The target was a secretion system C-terminal sorting domain-containing protein from Bacteroidota.

Target sequence: MVRISIFDLENDLLEQGLSSDHSDNSMLEIYPNPTSSSIRIKNLFSTFEQSAFILYDMTGRVVMKHQIPNGIFTFELDLGMLANGVYQLQIRTANTLQTRKIILEH

Starting nanobody, numbered sequentially along the chain: DVQLVESGGGLVQAGGSLGLSCAASGTFGRSLAMGWYRQAPGKQREMVATSFVAGGTLYADSAKGRFTISRDNAKNTVYLQMNSLKPEDTAVYYCNYREAVSGWDGNQYWGQGTQVTVSS

In silico complex, binder last:
């Protein structure tokens, strides 16, 4: 079971990273975006722990969902067989929930 | 209920190849994914590869470039082609079936496992 408490940690981290971003969480880098095939998700300051992702298509349907292995800083999703379009990627860690728009054009 | 039947395991020399298959049957909800996990003695079960019905895939770092997951949706079957096998790939390989449910929850089903042994 994963519990998420995001406000205290995100406020501290967002204040440190406000100069680099709007409302995005600066703890994750996701690239390339747009992508023609794969994206890499990198946790900048810590390993993924008790973490998972969901990828939704434009209709809100879950198209990918999985736990992220503990102890890694980065993982890759291969989107090359998905239809072109816009997707919403949610990443849940023990303390945060982050959502990013992913653009797939191949 | 879902039944998953793995096949294709066995003994192979390092550098060799093996193909695994897993067929799903029974009554279950809409499919999200099928995939392969493995468990070596004394270690936790780990994901090897997952193929999503919509077309995405996920590979463990240890499998990238050597293993290829594929699927036949008409047969509810997933395959794992394993090339360039190493002794550290020795494990029981389990088929996994995931139901499509919105949000973080969802049913998973597991096969009985098939042994893969890679000799040095």
């Amino acid at each position: 079971m994963v519990r998420i408490s995001i406000f205290d940690l995100e406020n501290d981290l967002l204040e440190q990273g406000l100069s680099s971003d709007h409302s995005d969480n600066s703890m994750l880098e996701i690239y390339p975006n747009p992508t023609s095939s794969s994206i890499r998700i990198k946790n900048l300051f810590s390993t993924f722990e008790q973490s998972a992702f969901i990828l939704y298509d434009m209709t809100g349907r879950v198209v990918m969902k999985h736990q992220i292995p503990n102890g890694i800083f980065t993982f890759e999703l291969d989107l090359g067989m998905l239809a072109n379009g816009v997707y919403q990627l949610q990443i849940r860690t023990a303390n945060t929930l982050q959502t990013r728009k992913i653009i797939l054009e191949h | 209920d879902v039944q998953l039947v793995e096949s294709g395991g066995g003994l192979v020399q390092a550098g060799g190849s093996l193909g695994l298959s897993c067929a799903a049957s029974g009554t279950f909800g809409r499919s999200l994914a099928m995939g392969w996990y493995r468990q070596a003695p004394g270690k936790q079960r780990e994901m090897v590869a997952t193929s999503f019905v919509a077309g995405g895939t996920l590979y463990a770092d240890s499998a990238k470039g050597r293993f290829t997951i594929s699927r036949d949706n008409a047969k509810n079957t997933v395959y794992l082609q394993m090339n360039s096998l190493k002794p550290e790939d020795t494990a029981v390989y389990y088929c996994n079936y995931r139901e499509a449910v919105s949000g973080w929850d969802g049913n998973q089903y597991w096969g009985q496992g098939t042994q893969v042994t890679v000799s040095s």

All structures and effects described here came from computational prediction, not measurement, and real binding may differ.

In the first design, the model said that L58H+R98G+V101P greatly weakened the interface. In the starting binder, L58 in CDR2 lay against the target's F53 and H66. In CDR3, R98 hydrogen-bonded to that same histidine, and the backbone of V101 bonded to the target's K65. The variant had no reliable pose, so its contacts could not be read. Glycine has no side chain to reach H66 and proline has no backbone NH to donate, but the blame could not be divided among the replacements.

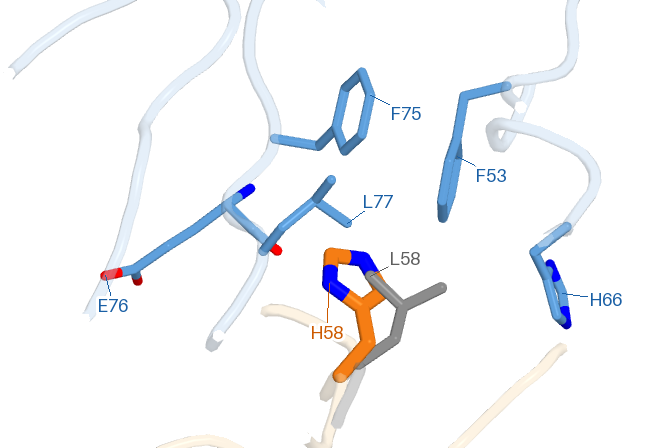
L58H, with the variant laid onto the earlier pose near target F53 and H66; the old side chain is gray, the new one orange and the target's residues blue. Each close-up shows one of several predicted models, with close polar atoms joined by dashes; the discussion ignores those that don't recur across predictions.

With A54F+V101Y+S102T, predicted binding fell sharply from that of the start, still the working design. The binder's small A54 in CDR2 had rested on target V63, V101 had made its backbone bond to K65, and S102 in CDR3 had only grazed target Y56 and V62. The model could not place the variant with confidence. The new aromatic rings may have needed more room than the interface offered.

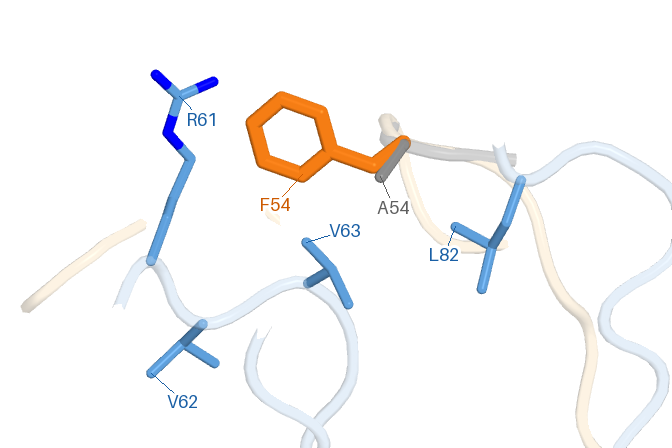
A54F near target R61, V62, V63 and L82.

The thing to know about R98V+W104D was that it greatly weakened the predicted interaction. The binder's W104, in CDR3, had covered a patch formed by target A52, F53, I54, Q90, R92 and L97. A small, charged aspartate cannot cover what an indole ring does, and valine cannot reproduce the hydrogen bond from R98 to target H66. Either loss could have contributed, and no dependable pose emerged.

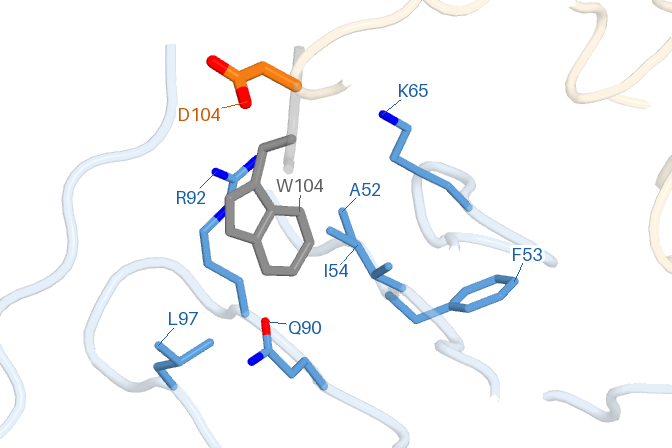
W104D, with the variant laid onto the earlier pose beside target A52, F53, I54, Q90, R92 and L97.

From what the model said, D105N+G106D in CDR3 likely diminished binding. The binder's N105 kept the backbone hydrogen bond to target K65, while D106 just brushed that lysine, where glycine had made no lasting contact. Elsewhere, binder T50 gained a hydrogen bond to target H66 and binder F52 settled against it. However, V101 lost its backbone bond to K65, and L32 in CDR1 left target V62 and V63. Those losses apparently outweighed the gains, and the start remained the working design.

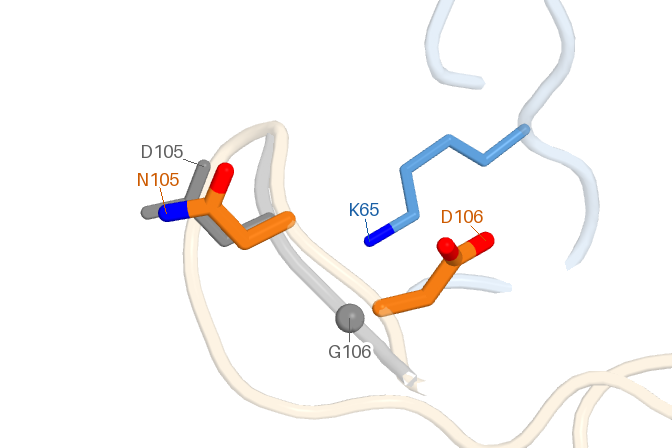
D105N+G106D beside target K65.

The model said that G55S+W104Y made the interface much weaker. The binder's G55 in CDR2 had lain at the edge of contact with target M81 and L82, and the variant had no trustworthy pose. Tyrosine is smaller than tryptophan and may have covered the patch around target I54 poorly. Serine may also have restricted a backbone shape that glycine allowed.

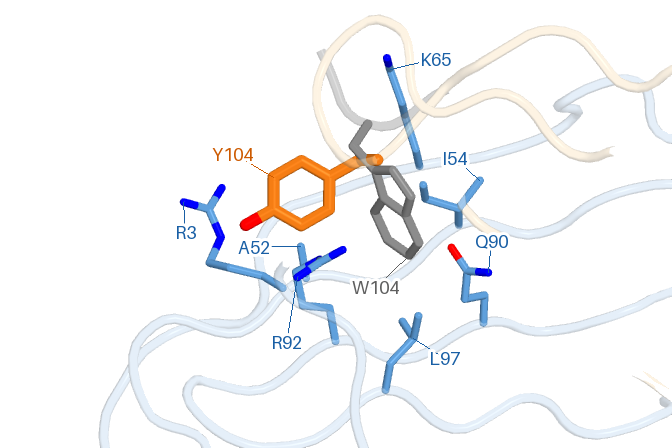
W104Y near target A52, I54, K65, Q90, R92 and L97.

With F52Y+S102R, predicted binding improved. The binder's Y52 in CDR2 kept the ring against target M64 and K65 and added a hydrogen bond to the K65 backbone, something the new hydroxyl could supply. The long R102 lay along target Y56 and V62, which serine had hardly reached, and bonded to the backbone of target G60. Binder G103 also gained a backbone bond to Y56, although T50 stopped pressing on H66. Both replacements added contacts, so neither could take sole credit. This became the working design.

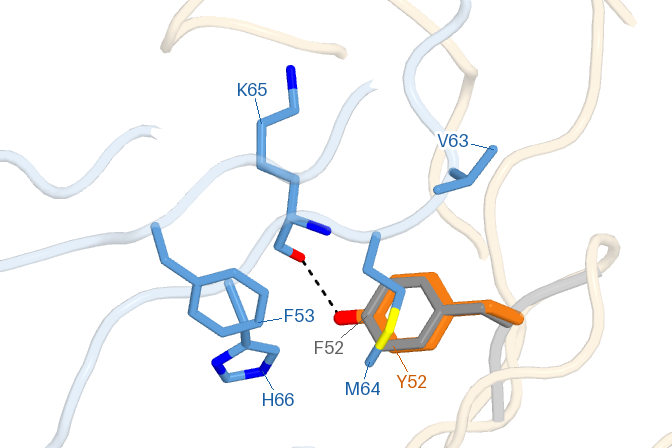
F52Y beside target M64, K65 and H66.

The thing to know about D105N+G106D, now made alongside Y52 and R102, was that it strengthened the predicted interaction. The binder's N105 preserved the backbone bond to target K65, and position 106 had no stable contact before or after. Binder R102 came off target V62, and binder R30 approached the similarly charged target R61. These contacts did not explain the gain. The pair was carried forward, and its opposite effect on the starting binder showed that a replacement's value can depend on the surrounding sequence.

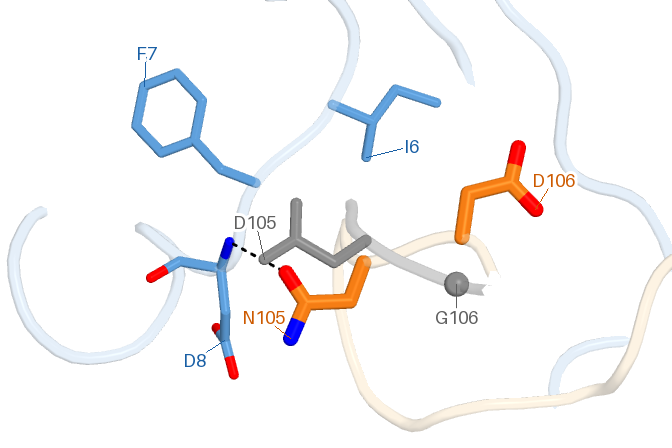
D105N+G106D, with the old binder laid onto the new pose and target I6, F7 and D8 drawn.

From what the model said, R102S+W104D likely reduced binding relative to this new working design. By now the binder's R102 had no persistent contact, and serine made none either. D104 still touched target I54, and it formed a salt bridge with R92, a hydrogen bond to Y56 and a backbone bond to K65. Binder D106 also paired with K65. But most of the tryptophan's broad packing disappeared, along with the backbone bonds from binder V101, G103 and N105 to K65. New charge pairs seemed a poor exchange for that fit.

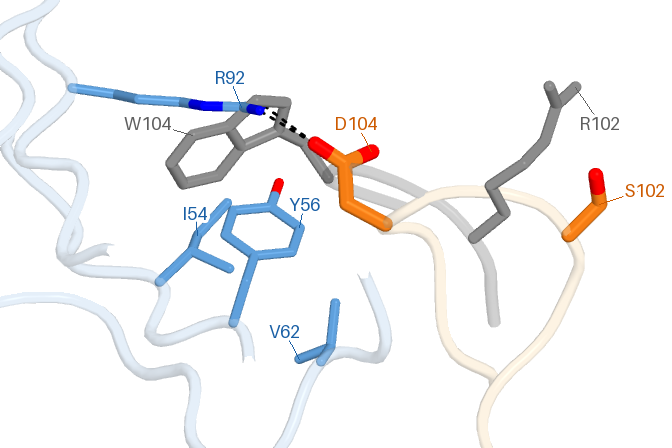
R102S+W104D, with the old binder laid onto the new pose near target I54, Y56, V62 and R92.

The model said that G56M+N105Y substantially weakened the interface. The binder's G56 in CDR2 had skimmed target M64, D78 and L82. Methionine packed against M64 and L82, and Y105 kept the backbone bond to K65, but the binder shifted. Its L58 reached M64 and its R98 bonded to the K65 backbone. Meanwhile, framework Y37 lost its hydrogen bond to target H66, Y52 came off K65, and T57 lost its backbone pairing with D78. Fitting the larger side chains probably cost more than their contacts returned.

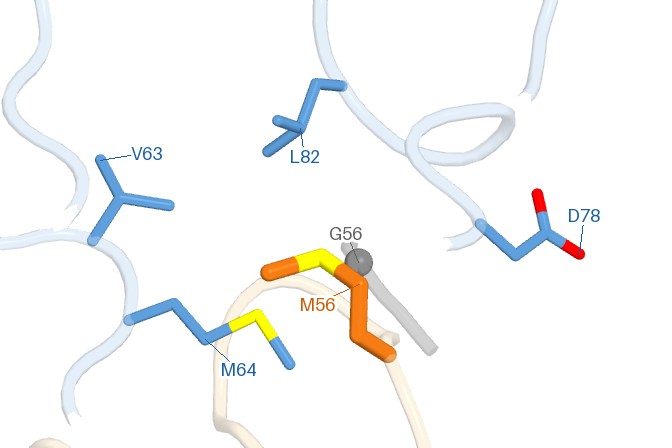
G56M among target V63, M64, D78 and L82.

With G56L+R98N, predicted binding dropped steeply, and the model found no convincing pose. Leucine put a branched side chain where the binder's glycine had sat close to target M64, D78 and L82. Asparagine can form hydrogen bonds, but it may have been too short to reach target H66 as R98 had.

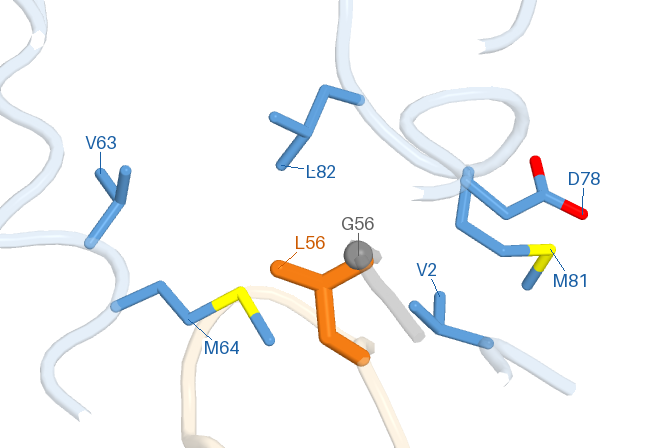
G56L near target V63, M64, D78, M81 and L82.

The thing to know about T50V+T57I+A100L was that it strengthened the predicted interaction. In the binder's CDR2, V50 remained only marginally in touch with target H66. I57 preserved the backbone pairing with target D78 and also packed against that residue. In CDR3, L100 reached target V62, where alanine had made no regular contact, although binder L32 left V62 and V63. Modest additions of nonpolar surface plausibly helped, with no single replacement isolated. The trio entered the working design.

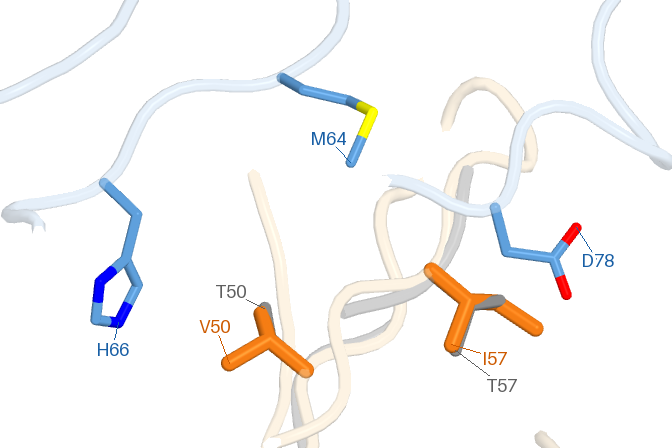
T50V+T57I near target M64, H66 and D78.

From what the model said, G56M+I57S likely diminished binding a great deal. The binder's M56 lay against target M64, L79 and L82, but S57 lost both the packing and the backbone pairing with D78. The pose moved again, bringing binder L58 onto M64 while framework Y37 and M47 lost their hold on H66. Both designs carrying M56 had now shifted, which suggested that a side chain here pushed the binder out of its seat.

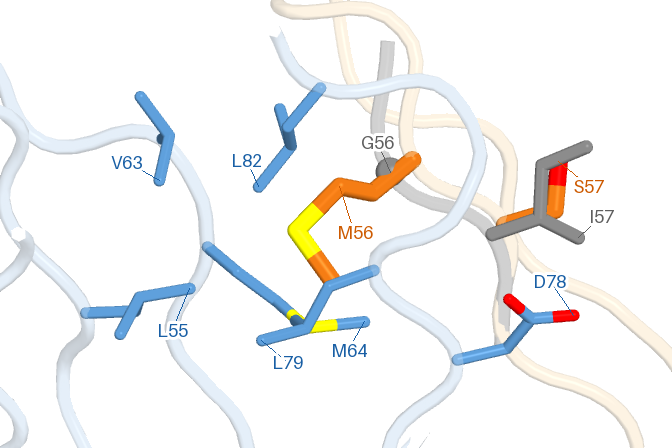
G56M+I57S, with the old binder laid onto the new pose near target M64, D78, L79 and L82.

The model said that G56E+R98K severely weakened the interface, and it gave no reliable pose. Glutamate brought bulk and negative charge to a binder position near target D78 and the nonpolar M64 and L82. Lysine kept the charge of binder R98 but lacked the guanidinium group that can donate hydrogen bonds over a wider span, perhaps compromising the link to target H66. Their effects could not be separated.

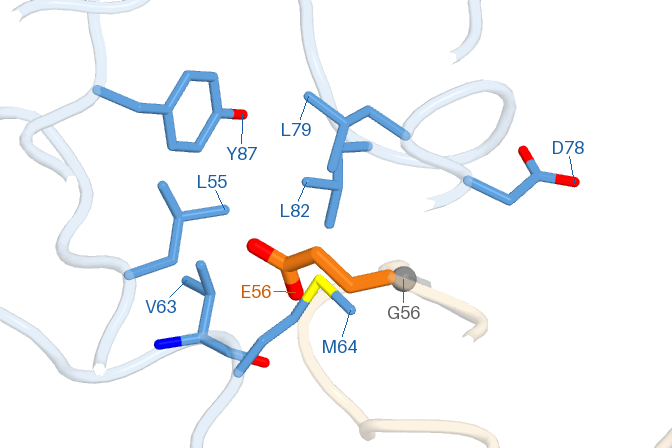
G56E, with the variant laid onto the earlier pose near target M64, D78, L79 and L82.

With I57T+W104F, predicted binding weakened. The binder's T57 retained the backbone pairing with target D78 but gave up the packing. F104 covered most of the tryptophan's patch, including target F53, I54 and L97, but no longer reached Q90. Each smaller side chain lost some contact, which plausibly accounted for the decline.

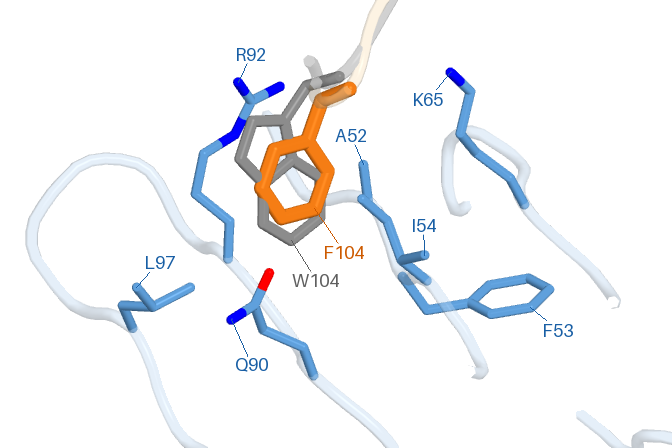
W104F against target A52, F53, I54, Q90, R92 and L97.

The thing to know about Y52F+I57G was that it weakened the predicted interaction. The binder's F52 still lay on target M64 and K65 but lacked the hydrogen bond to the K65 backbone. G57 kept the backbone pairing with D78 and had no side chain to pack. New contacts from binder V50 and R98 to target H66, and from L58 to target L77, did not compensate. The result was consistent with a benefit from the tyrosine hydroxyl, the isoleucine or both.

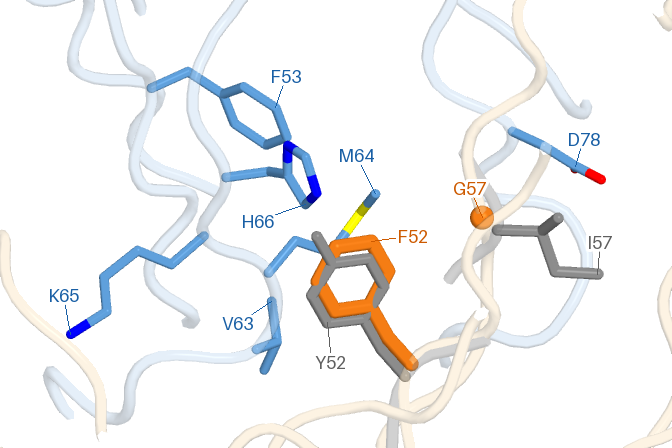
Y52F+I57G near target M64, K65, H66 and D78.

From what the model said, V50I+Y52R+A54Q likely caused a large loss of binding. In the binder's CDR2, V50 had grazed target H66, Y52 had packed and hydrogen-bonded along M64 and K65, and A54 had rested on V63. The variant could not be placed with confidence. Arginine removed the ring and brought positive charge near K65, while isoleucine and glutamine added bulk, so repulsion and crowding were both possible causes.

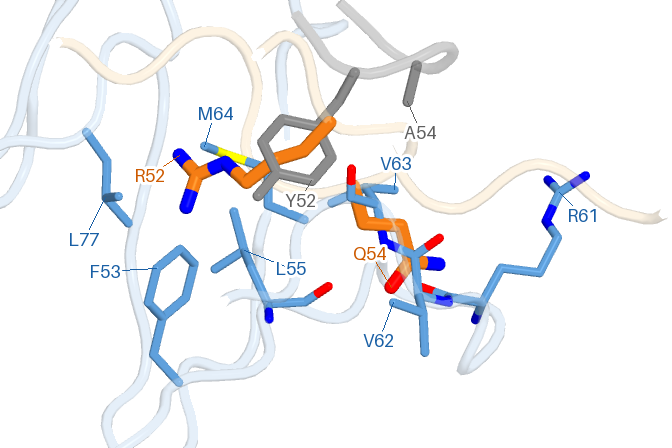
Y52R+A54Q, with the variant laid onto the earlier pose near target F53, V62, V63 and M64.

The best design overall therefore carried T50V+F52Y+T57I+A100L+S102R+D105N+G106D. It was predicted to bind far better than the start, with a confidently modelled interface.

Final sequence: DVQLVESGGGLVQAGGSLGLSCAASGTFGRSLAMGWYRQAPGKQREMVAVSYVAGGILYADSAKGRFTISRDNAKNTVYLQMNSLKPEDTAVYYCNYRELVRGWNDNQYWGQGTQVTVSS

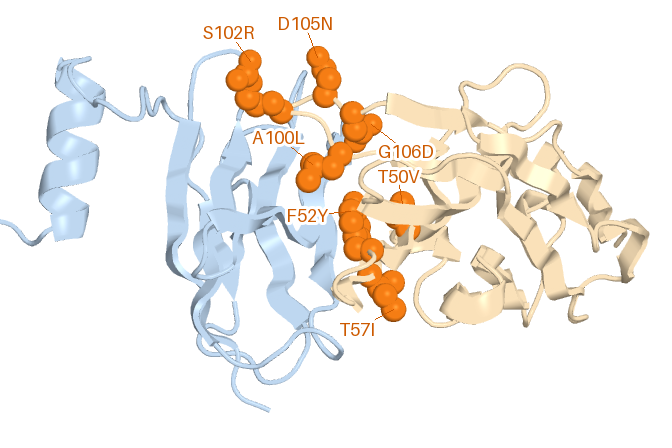
The whole final complex, with the target pale blue, the binder pale orange and the side chains that differ from the start as orange spheres.

The predictions favored a binder built around the target's strand from V62 to H66. Binder V101, G103 and N105 held K65 through their backbones, while Y52 offered it a ring and a hydrogen bond. Target H66 was met by hydrogen bonds from binder Y37 and R98 and by nonpolar contact from M47 and L58. Tryptophan at binder position 104 gave the fullest cover of the patch around target I54, and the binder's K64 formed a salt bridge with target E76. Nonpolar side chains of fitting size completed the preferred surface, with A54 on target V63, I57 on D78 and L100 on V62.

The predictions argued against adding a side chain at binder G56, enlarging A54, shrinking W104 or I57, and replacing R98, V101 or Y52, although each was tested only alongside other changes. They favored filling small gaps while preserving the backbone bonds to target K65 and D78 and the hold on H66.